The target is a DUF4402 domain-containing protein from Marinomonas, possibly a single domain of it. Its site consists of β-strands and neighbouring loops.

Target sequence: MRSQKRAGLSAAFIALSISTPLSTYADVTESSSLDFGTVVVASNSSAQSLSVGYNGNVSYSSGIFPITEPTRAEFILTDYPNNQRVFLSSSVTTPNSSSTGYTVEQFTLTDLSVPAVITTDSSGGASFYVGGTLTTSGNSGYYGDTNYSITYRISINY

Starting 91-residue minibinder: MEELEFQASFNAFGLEIIDVDGDKGYLYMRLPLGPDITPERVEKALRKMLKKNGIDPKAKIDLKVEGDVLDVTIELDAKSRKKYKIKRLKQ

Structure prediction before any mutation:
């Protein structure tokens, strides 16, 4: 039974595994997240903004500043068609941030920046960056000393 | 068409105005210390912020480490306090 069961099943499994090609599925990996770092809100009597472009440039208004350097997101495409034009767009699925704990003012993520089109290489790979703008409410409300997050969406069409 | 969701994340802290008697004002914040949040980095960022807001970049900044927390106090003289308050309130 051992040799019959294991040999038969192993041979059939190995033959199925070898004969079934690994399905190459176009894939997107987030290699680094969009991270505004540690941010200080010095004024919220009017809306303040902190931006990172998809080129990595950082800018901010007078009432908000980073302690740590904000970083753009990076995405890697694999197993796409070779030399394929790929159209990209982005949107914010929840307009306001969320935070743990207390009721505090929330931020909005605006002006998501992403290249409109990229072209995959001869191996079906590519990479792109995503930037965005973090905006305060401008209503003089309090921002709690806590973690914030905002969900955004990337759409890929080719 | 493929649609995927991701998170943008960050920590935020407030810079508080602490009014005292007389012509002086104080800005205060408290930050956790860490590999990327050091007294030197915080002071550099604060002086850049002061300069951006037209405040004397030589303003007295007191950085006090208490355990794994950094207490920051910025002393504003009367001229700087007035500039800071007017600029913030107009916006």
């Amino acid at each position: 039974m051992r040799s019959q069961k294991r040999a038969g099943l192993s041979a059939a499994f190995i033959a199925l595994s070898i004969s079934t090609p690994l399905s190459t599925y176009a894939d997107v990996t987030e290699s680094s997240s969009l991270d505004f770092g540690t941010v200080v809100v010095a004024s919220n009597s009017s809306a303040q903004s902190l931006s990172v472009g998809y080129n990595g440039n950082v800018s901010y208004s007078s009432g908000i500043f980073p302690i740590t350097e904000p970083t753009r997101a990076e995405f890697i495409l694999t197993d796409y068609p070779n030399n394929q034009r790929v159209f990209l767009s982005s949107s914010v699925t929840t307009p306001n941030s969320s935070s743990t704990g207390y009721t505090v003012e929330q931020f909005t993520l605006t002006d998501l920046s992403v290249p409109a089109v990229i072209t995959t290489d001869s191996s079906g790979g590519a990479s792109f960056y995503v930037g965005g703008t973090l905006t305060t409410s401008g209503n003089s409300g309090y921002y709690g000393d806590t973690n914030y997050s905002i969900t955004y969406r990337i759409s890929i069409n080719y | 068409m493929e649609e995927l969701e991701f998170q943008a994340s960050f920590n935020a802290f407030g810079l508080e105005i602490i009014d005292v008697d007389g012509d002086k004002g104080y800005l205060y914040m408290r930050l956790p210390l860490g590999p990327d949040i050091t007294p030197e980095r915080v002071e550099k960022a604060l002086r850049k912020m002061l300069k951006k807001n037209g405040i004397d970049p030589k303003a007295k900044i007191d950085l006090k480490v208490e355990g794994d927390v950094l207490d920051v106090t910025i002393e504003l003289d009367a001229k700087s306090r007035k500039k800071y308050k007017i600029k913030r309130l107009k916006q």

All structures and outcomes here are computed predictions, not experimental measurements.

The binder's first strand runs between two target segments, Leu34 to Val41 and Thr146 to Ile156, forming backbone hydrogen bonds with both. Its first helix lies against the target's Tyr60 to Ile67 stretch. Every substitution is made in the binder, on the running best.

## Variant 1: positions 13 and 42

Is Phe13→Met + Val42→Asn predicted to improve or worsen binding?

Result: Worsen it greatly. In the strand, Met13 keeps its backbone bonds but trades target Thr38 for Val40. In the helix, Asn42, like valine, only grazes target Ile67. Losing the ring or introducing a polar group could be responsible.

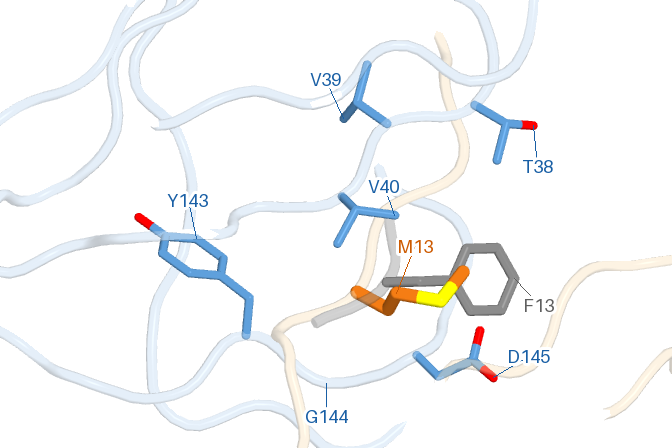
Phe13→Met near target Thr38, Val40 and Asp145, with the old side chain gray, the new orange and target residues blue. The close-ups each come from a single predicted structure, whose polar contacts are dashed; the text follows the consensus of the predictions, so the two can differ.

## Variant 2: position 52

Relative to the running best, would Lys52→Arg be expected to raise or lower binding?

Result: Lower it, most likely. This helix residue still bonds to the backbone of target Tyr60 but leaves Ser61 and Ser62. The broader tip of arginine may fit this loop less well.

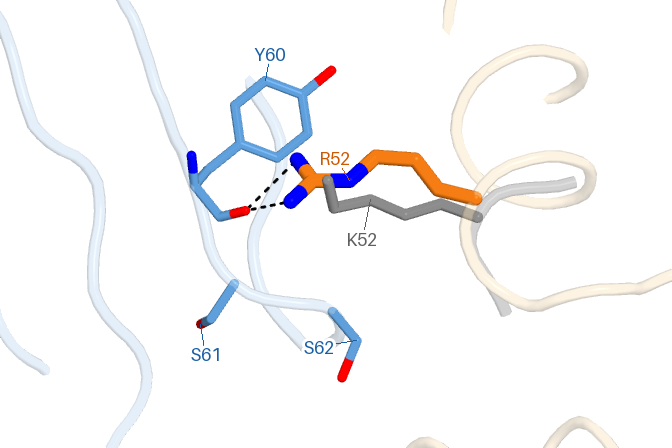
Lys52→Arg beside target Tyr60, Ser61 and Ser62.

## Variant 3: positions 37 and 53

Does Ile37→Leu + Asn53→Gln represent a predicted improvement?

Result: No, a regression. Leu37, in a loop, adds contact with target Ile67, and Gln53, in the helix, keeps the bond to target Ser62. Binder Ala45 loses target Phe65, but the contacts offer no clear explanation.

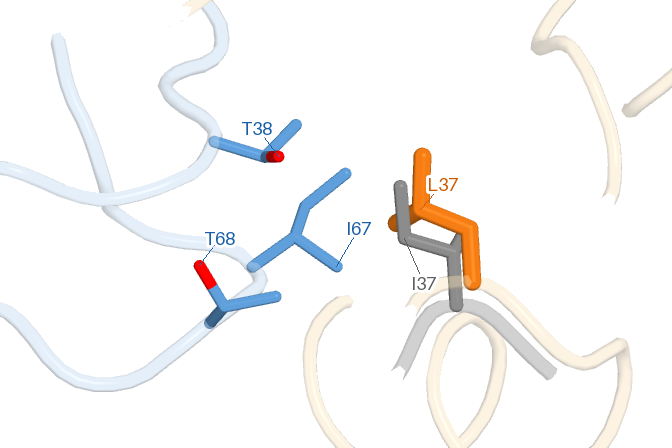
Ile37→Leu with target Thr38, Ile67 and Thr68.

## Variant 4: positions 53 and 87

How does Asn53→Phe + Lys87→Arg affect predicted recognition of the target?

Result: Recognition suffers. Phe53 lies against target Tyr60 to Ser62, but its ring cannot replace asparagine's hydrogen bond. Binder Lys52 also loses its bond to target Tyr60, suggesting that this loop prefers polar partners. Arg87, in the second helix, hardly reaches the target.

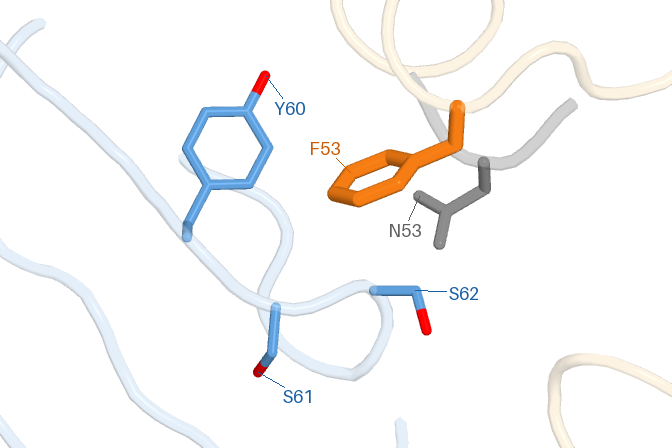
Asn53→Phe near target Tyr60, Ser61 and Ser62, with the old binder laid onto the new pose.

## Variant 5: positions 2 and 42

Is Glu2→Tyr + Val42→Met predicted to improve or worsen binding?

Result: Worsen it sharply. Previously, the backbone of Glu2 paired with target Ile156 and Val42 brushed target Ile67. The variant cannot be placed reliably on the target, so there are no new contacts to interpret.

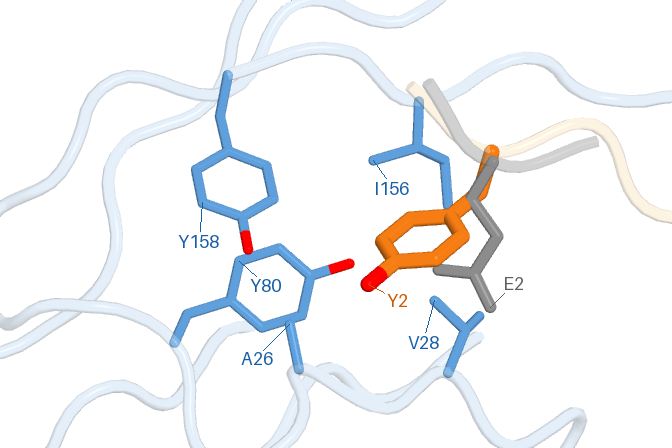
Glu2→Tyr near target Val28, Tyr80 and Ile156.

## Variant 6: position 10

Would Phe10→Val be expected to raise or lower binding?

Result: Lower it, most likely. This strand position still meets target Phe36, Phe107, Leu134 and Tyr148, but the smaller valine probably fills that hydrophobic pocket poorly. The binder's helix also loses some contact with target Phe65.

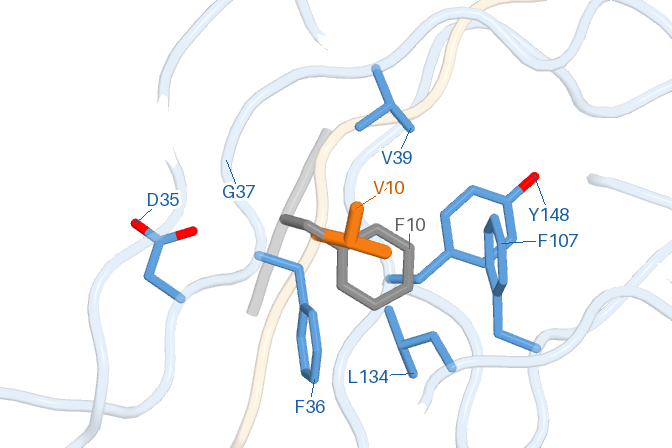
Phe10→Val among target Phe36, Phe107, Leu134 and Tyr148.

## Variant 7: positions 7 and 11

Does Gln7→Asp + Asn11→Tyr improve predicted binding?

Result: No, it is a step back. Along the strand, the shorter Asp7 still bonds to target Thr151 but no longer rests against it. Tyr11 adds contacts with target Asp145 to Asn147, yet these do not translate into an overall gain.

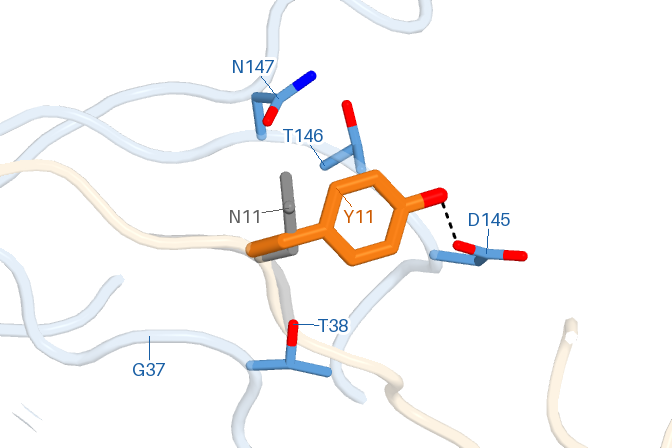
Asn11→Tyr beside target Asp145, Thr146 and Asn147.

## Variant 8: positions 11 and 52

What does Asn11→Ser + Lys52→Arg do to predicted recognition?

Result: It looks essentially the same. Arg52 again leaves target Ser61 and Ser62, while Ser11 gains a hydrogen bond to target Asn147. Since Arg52 alone fares worse, the serine appears to compensate.

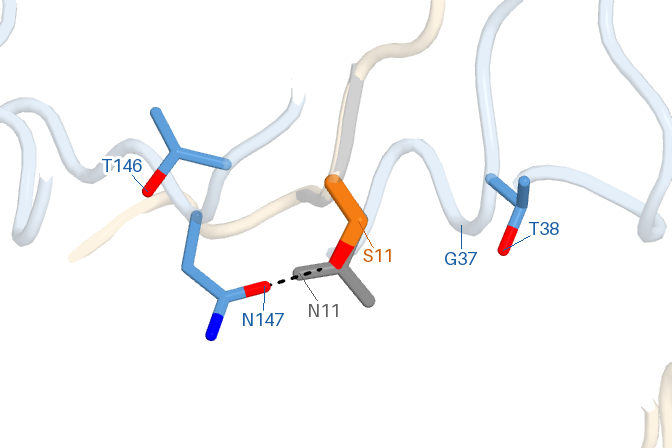
Asn11→Ser near target Thr38 and Asn147.

## Variant 9: positions 2 and 10

Is Glu2→Pro + Phe10→Tyr predicted to improve or worsen binding?

Result: Neither; it looks neutral. Pro2, lacking an amide hydrogen, loses the pairing with target Ile156. Tyr10 gives up target Phe36 but bonds to Ser97 and the Phe107 backbone. Gains and losses may cancel.

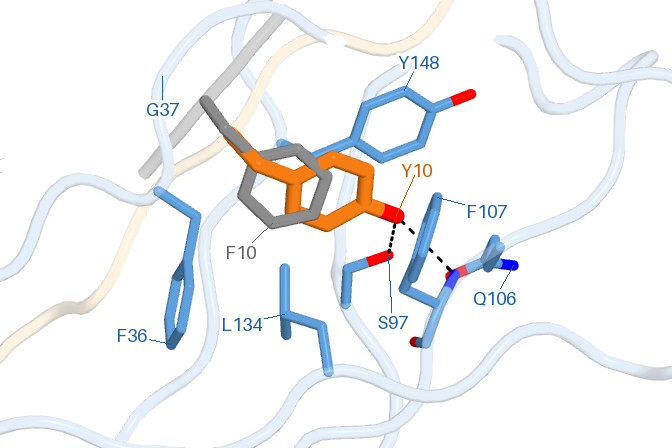
Phe10→Tyr with target Phe36, Ser97, Phe107 and Tyr148.

## Variant 10: position 13

Would Phe13→Tyr be expected to raise or lower binding?

Result: Raise it, most likely, making this the running best. The ring stays against target Thr38 and Asp145, and binder Asn11 now touches target Asn147. A hydroxyl may suit these polar surroundings, although it forms no new hydrogen bond to the target.

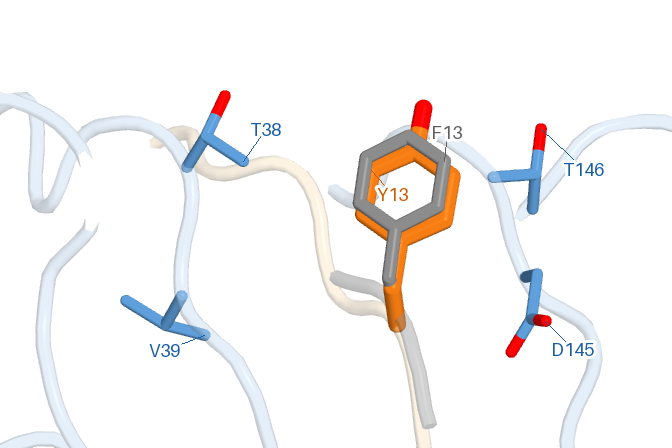
Phe13→Tyr near target Thr38 and Asp145.

## Variant 11: positions 45 and 49

Does Ala45→Ser + Met49→Phe represent a predicted improvement?

Result: Yes, and both are carried forward. In the helix, Ser45 keeps target Ile67, adds Phe65 and bonds to the Pro66 backbone. Phe49 retains target Phe65 and reaches Ala42. Either the hydroxyl or the broader ring, or both, could seat the helix better.

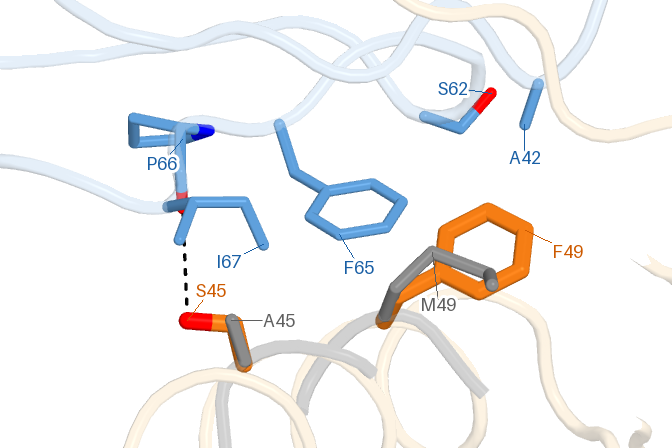
Ala45→Ser + Met49→Phe with target Ala42, Phe65, Pro66 and Ile67.

## Variant 12: positions 2 and 3

How does Glu2→Ile + Glu3→Phe affect predicted recognition?

Result: Recognition suffers. At the start of the strand, Ile2 preserves the backbone pairing. Phe3 still touches target Arg153 and Ser155, but cannot form glutamate's salt bridge to Arg153, a plausible cause of the decline.

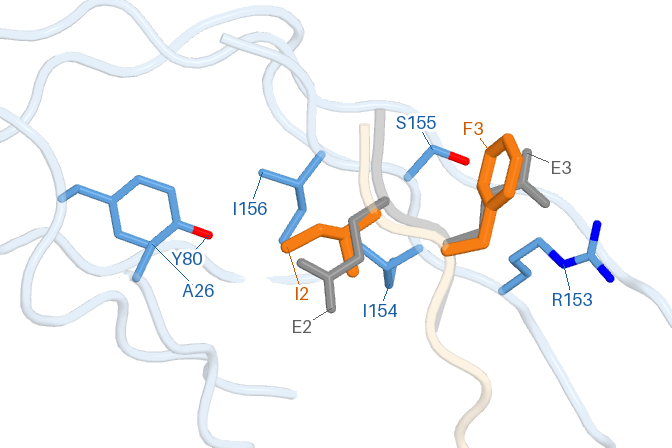
Glu2→Ile + Glu3→Phe near target Arg153, Ser155 and Ile156.

## Variant 13: positions 2 and 45

Is Glu2→Val + Ser45→Asp predicted to improve or worsen binding?

Result: Worsen it substantially. Val2 keeps the backbone pairing. Asp45 loses the bond to target Pro66, and target Ile67 parts from binder residues 41, 42 and 45. A negative charge probably suits this hydrophobic patch badly, though its effect is not isolated.

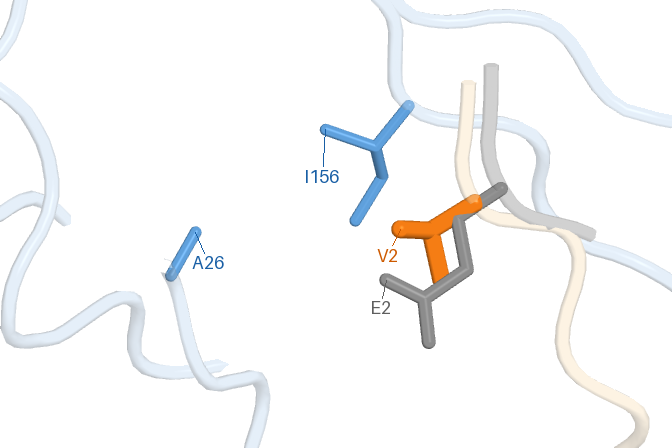
Glu2→Val beside target Ala26 and Ile156.

## Variant 14: positions 9 and 14

Would Ser9→Arg + Gly14→Thr be expected to raise or lower binding?

Result: Raise it, most likely, and both join the running best. These strand residues keep their backbone bonds, Arg9 to target Leu34 and Phe36, and Thr14 to target Asp145. The new bonds arise elsewhere, from binder Gln91 to target Ser46 and Ser62, so any benefit may be indirect.

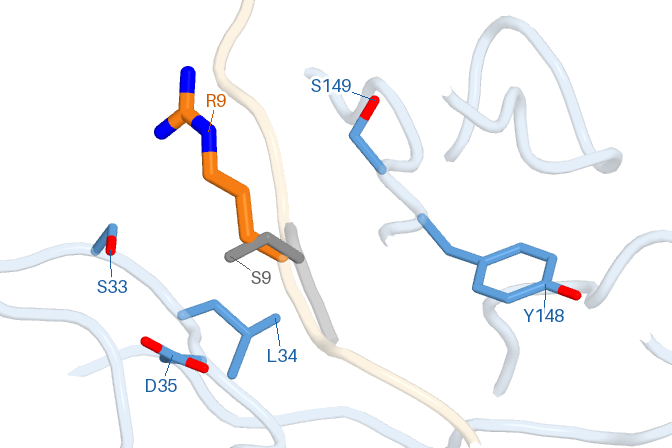
Ser9→Arg near target Ser33, Leu34 and Asp35.

## Variant 15: position 6

Does Phe6→Gly improve predicted binding?

Result: No; it is neither better nor worse. The strand loses the ring's contacts with target Glu30, Phe75, Tyr152 and Ile154 but keeps its backbone pairing. Binder Leu4 now reaches target Phe75, perhaps compensating in part.

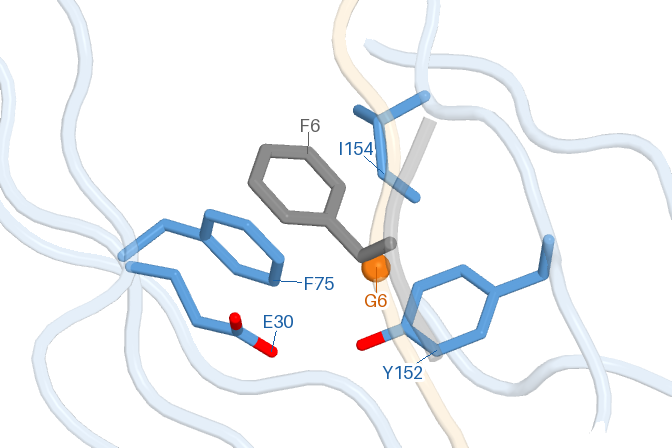
Phe6→Gly with target Glu30, Phe75, Tyr152 and Ile154.

## Variant 16: position 85

What does Lys85→Gly do to predicted recognition?

Result: It looks unchanged. Neither residue makes lasting contact with the target from this spot in the second helix, which probably explains the tolerance.

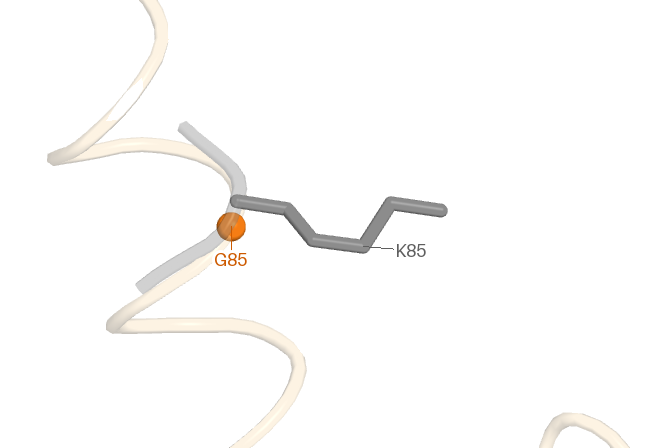
Lys85→Gly, with no target residue close enough to draw.

## Variant 17: positions 2 and 9

Is Glu2→Phe + Arg9→Lys predicted to improve or worsen binding?

Result: Neither; it looks neutral. Phe2 spreads over target Ala26 to Val28, Tyr80 and Ile156, with no evident net benefit. Lys9 preserves arginine's charge and backbone bonds.

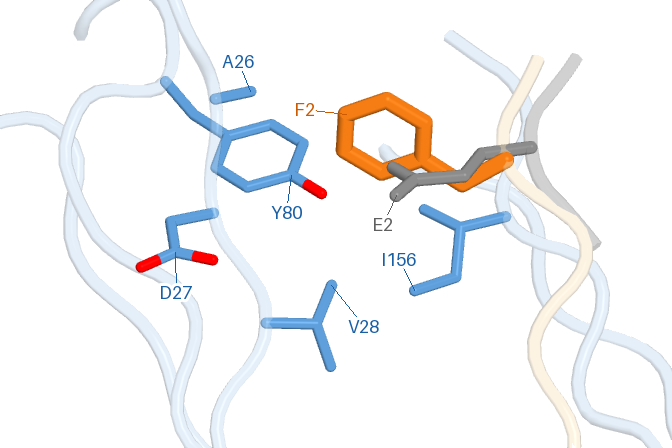
Glu2→Phe among target Ala26, Asp27, Val28, Tyr80 and Ile156.

## The overall best

The overall best is variant 14, carrying Ser9→Arg + Phe13→Tyr + Gly14→Thr + Ala45→Ser + Met49→Phe. It is predicted to bind far better than the start, with a confidently modelled interface.

Final sequence: MEELEFQARFNAYTLEIIDVDGDKGYLYMRLPLGPDITPERVEKSLRKFLKKNGIDPKAKIDLKVEGDVLDVTIELDAKSRKKYKIKRLKQ

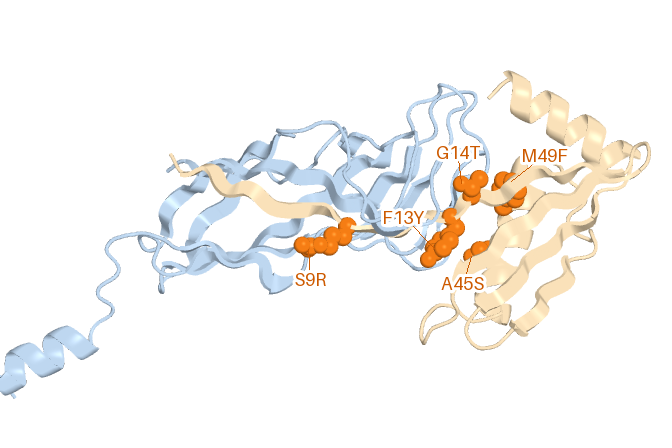
The final complex, with the target pale blue, the binder pale orange and side chains that differ from the start as orange spheres.

## What this target wants

The predictions favor a long binder strand, roughly residues 2 to 15, paired with the target backbone on both sides. They prefer an aromatic ring at 10 for the pocket around target Phe107 and tyrosine at 13. Glutamates at 3 and 5 complement target Arg153. Arg9 and Thr14 help as a pair, while the ring at 6 appears dispensable.

On the helix, they favor Ser45 with Phe49 against target Phe65 to Ile67, and Lys52 and Asn53 bonding to the backbone of target Tyr60 and Ser62. The binder's tail adds bonds to target Ser45, Ser46 and Ser62.

They disfavor valine at 10 and, on its own, arginine at 52. Aspartate at 45, phenylalanine at 3 or 53, and replacements for Val42 also look risky, though each appears only alongside another substitution.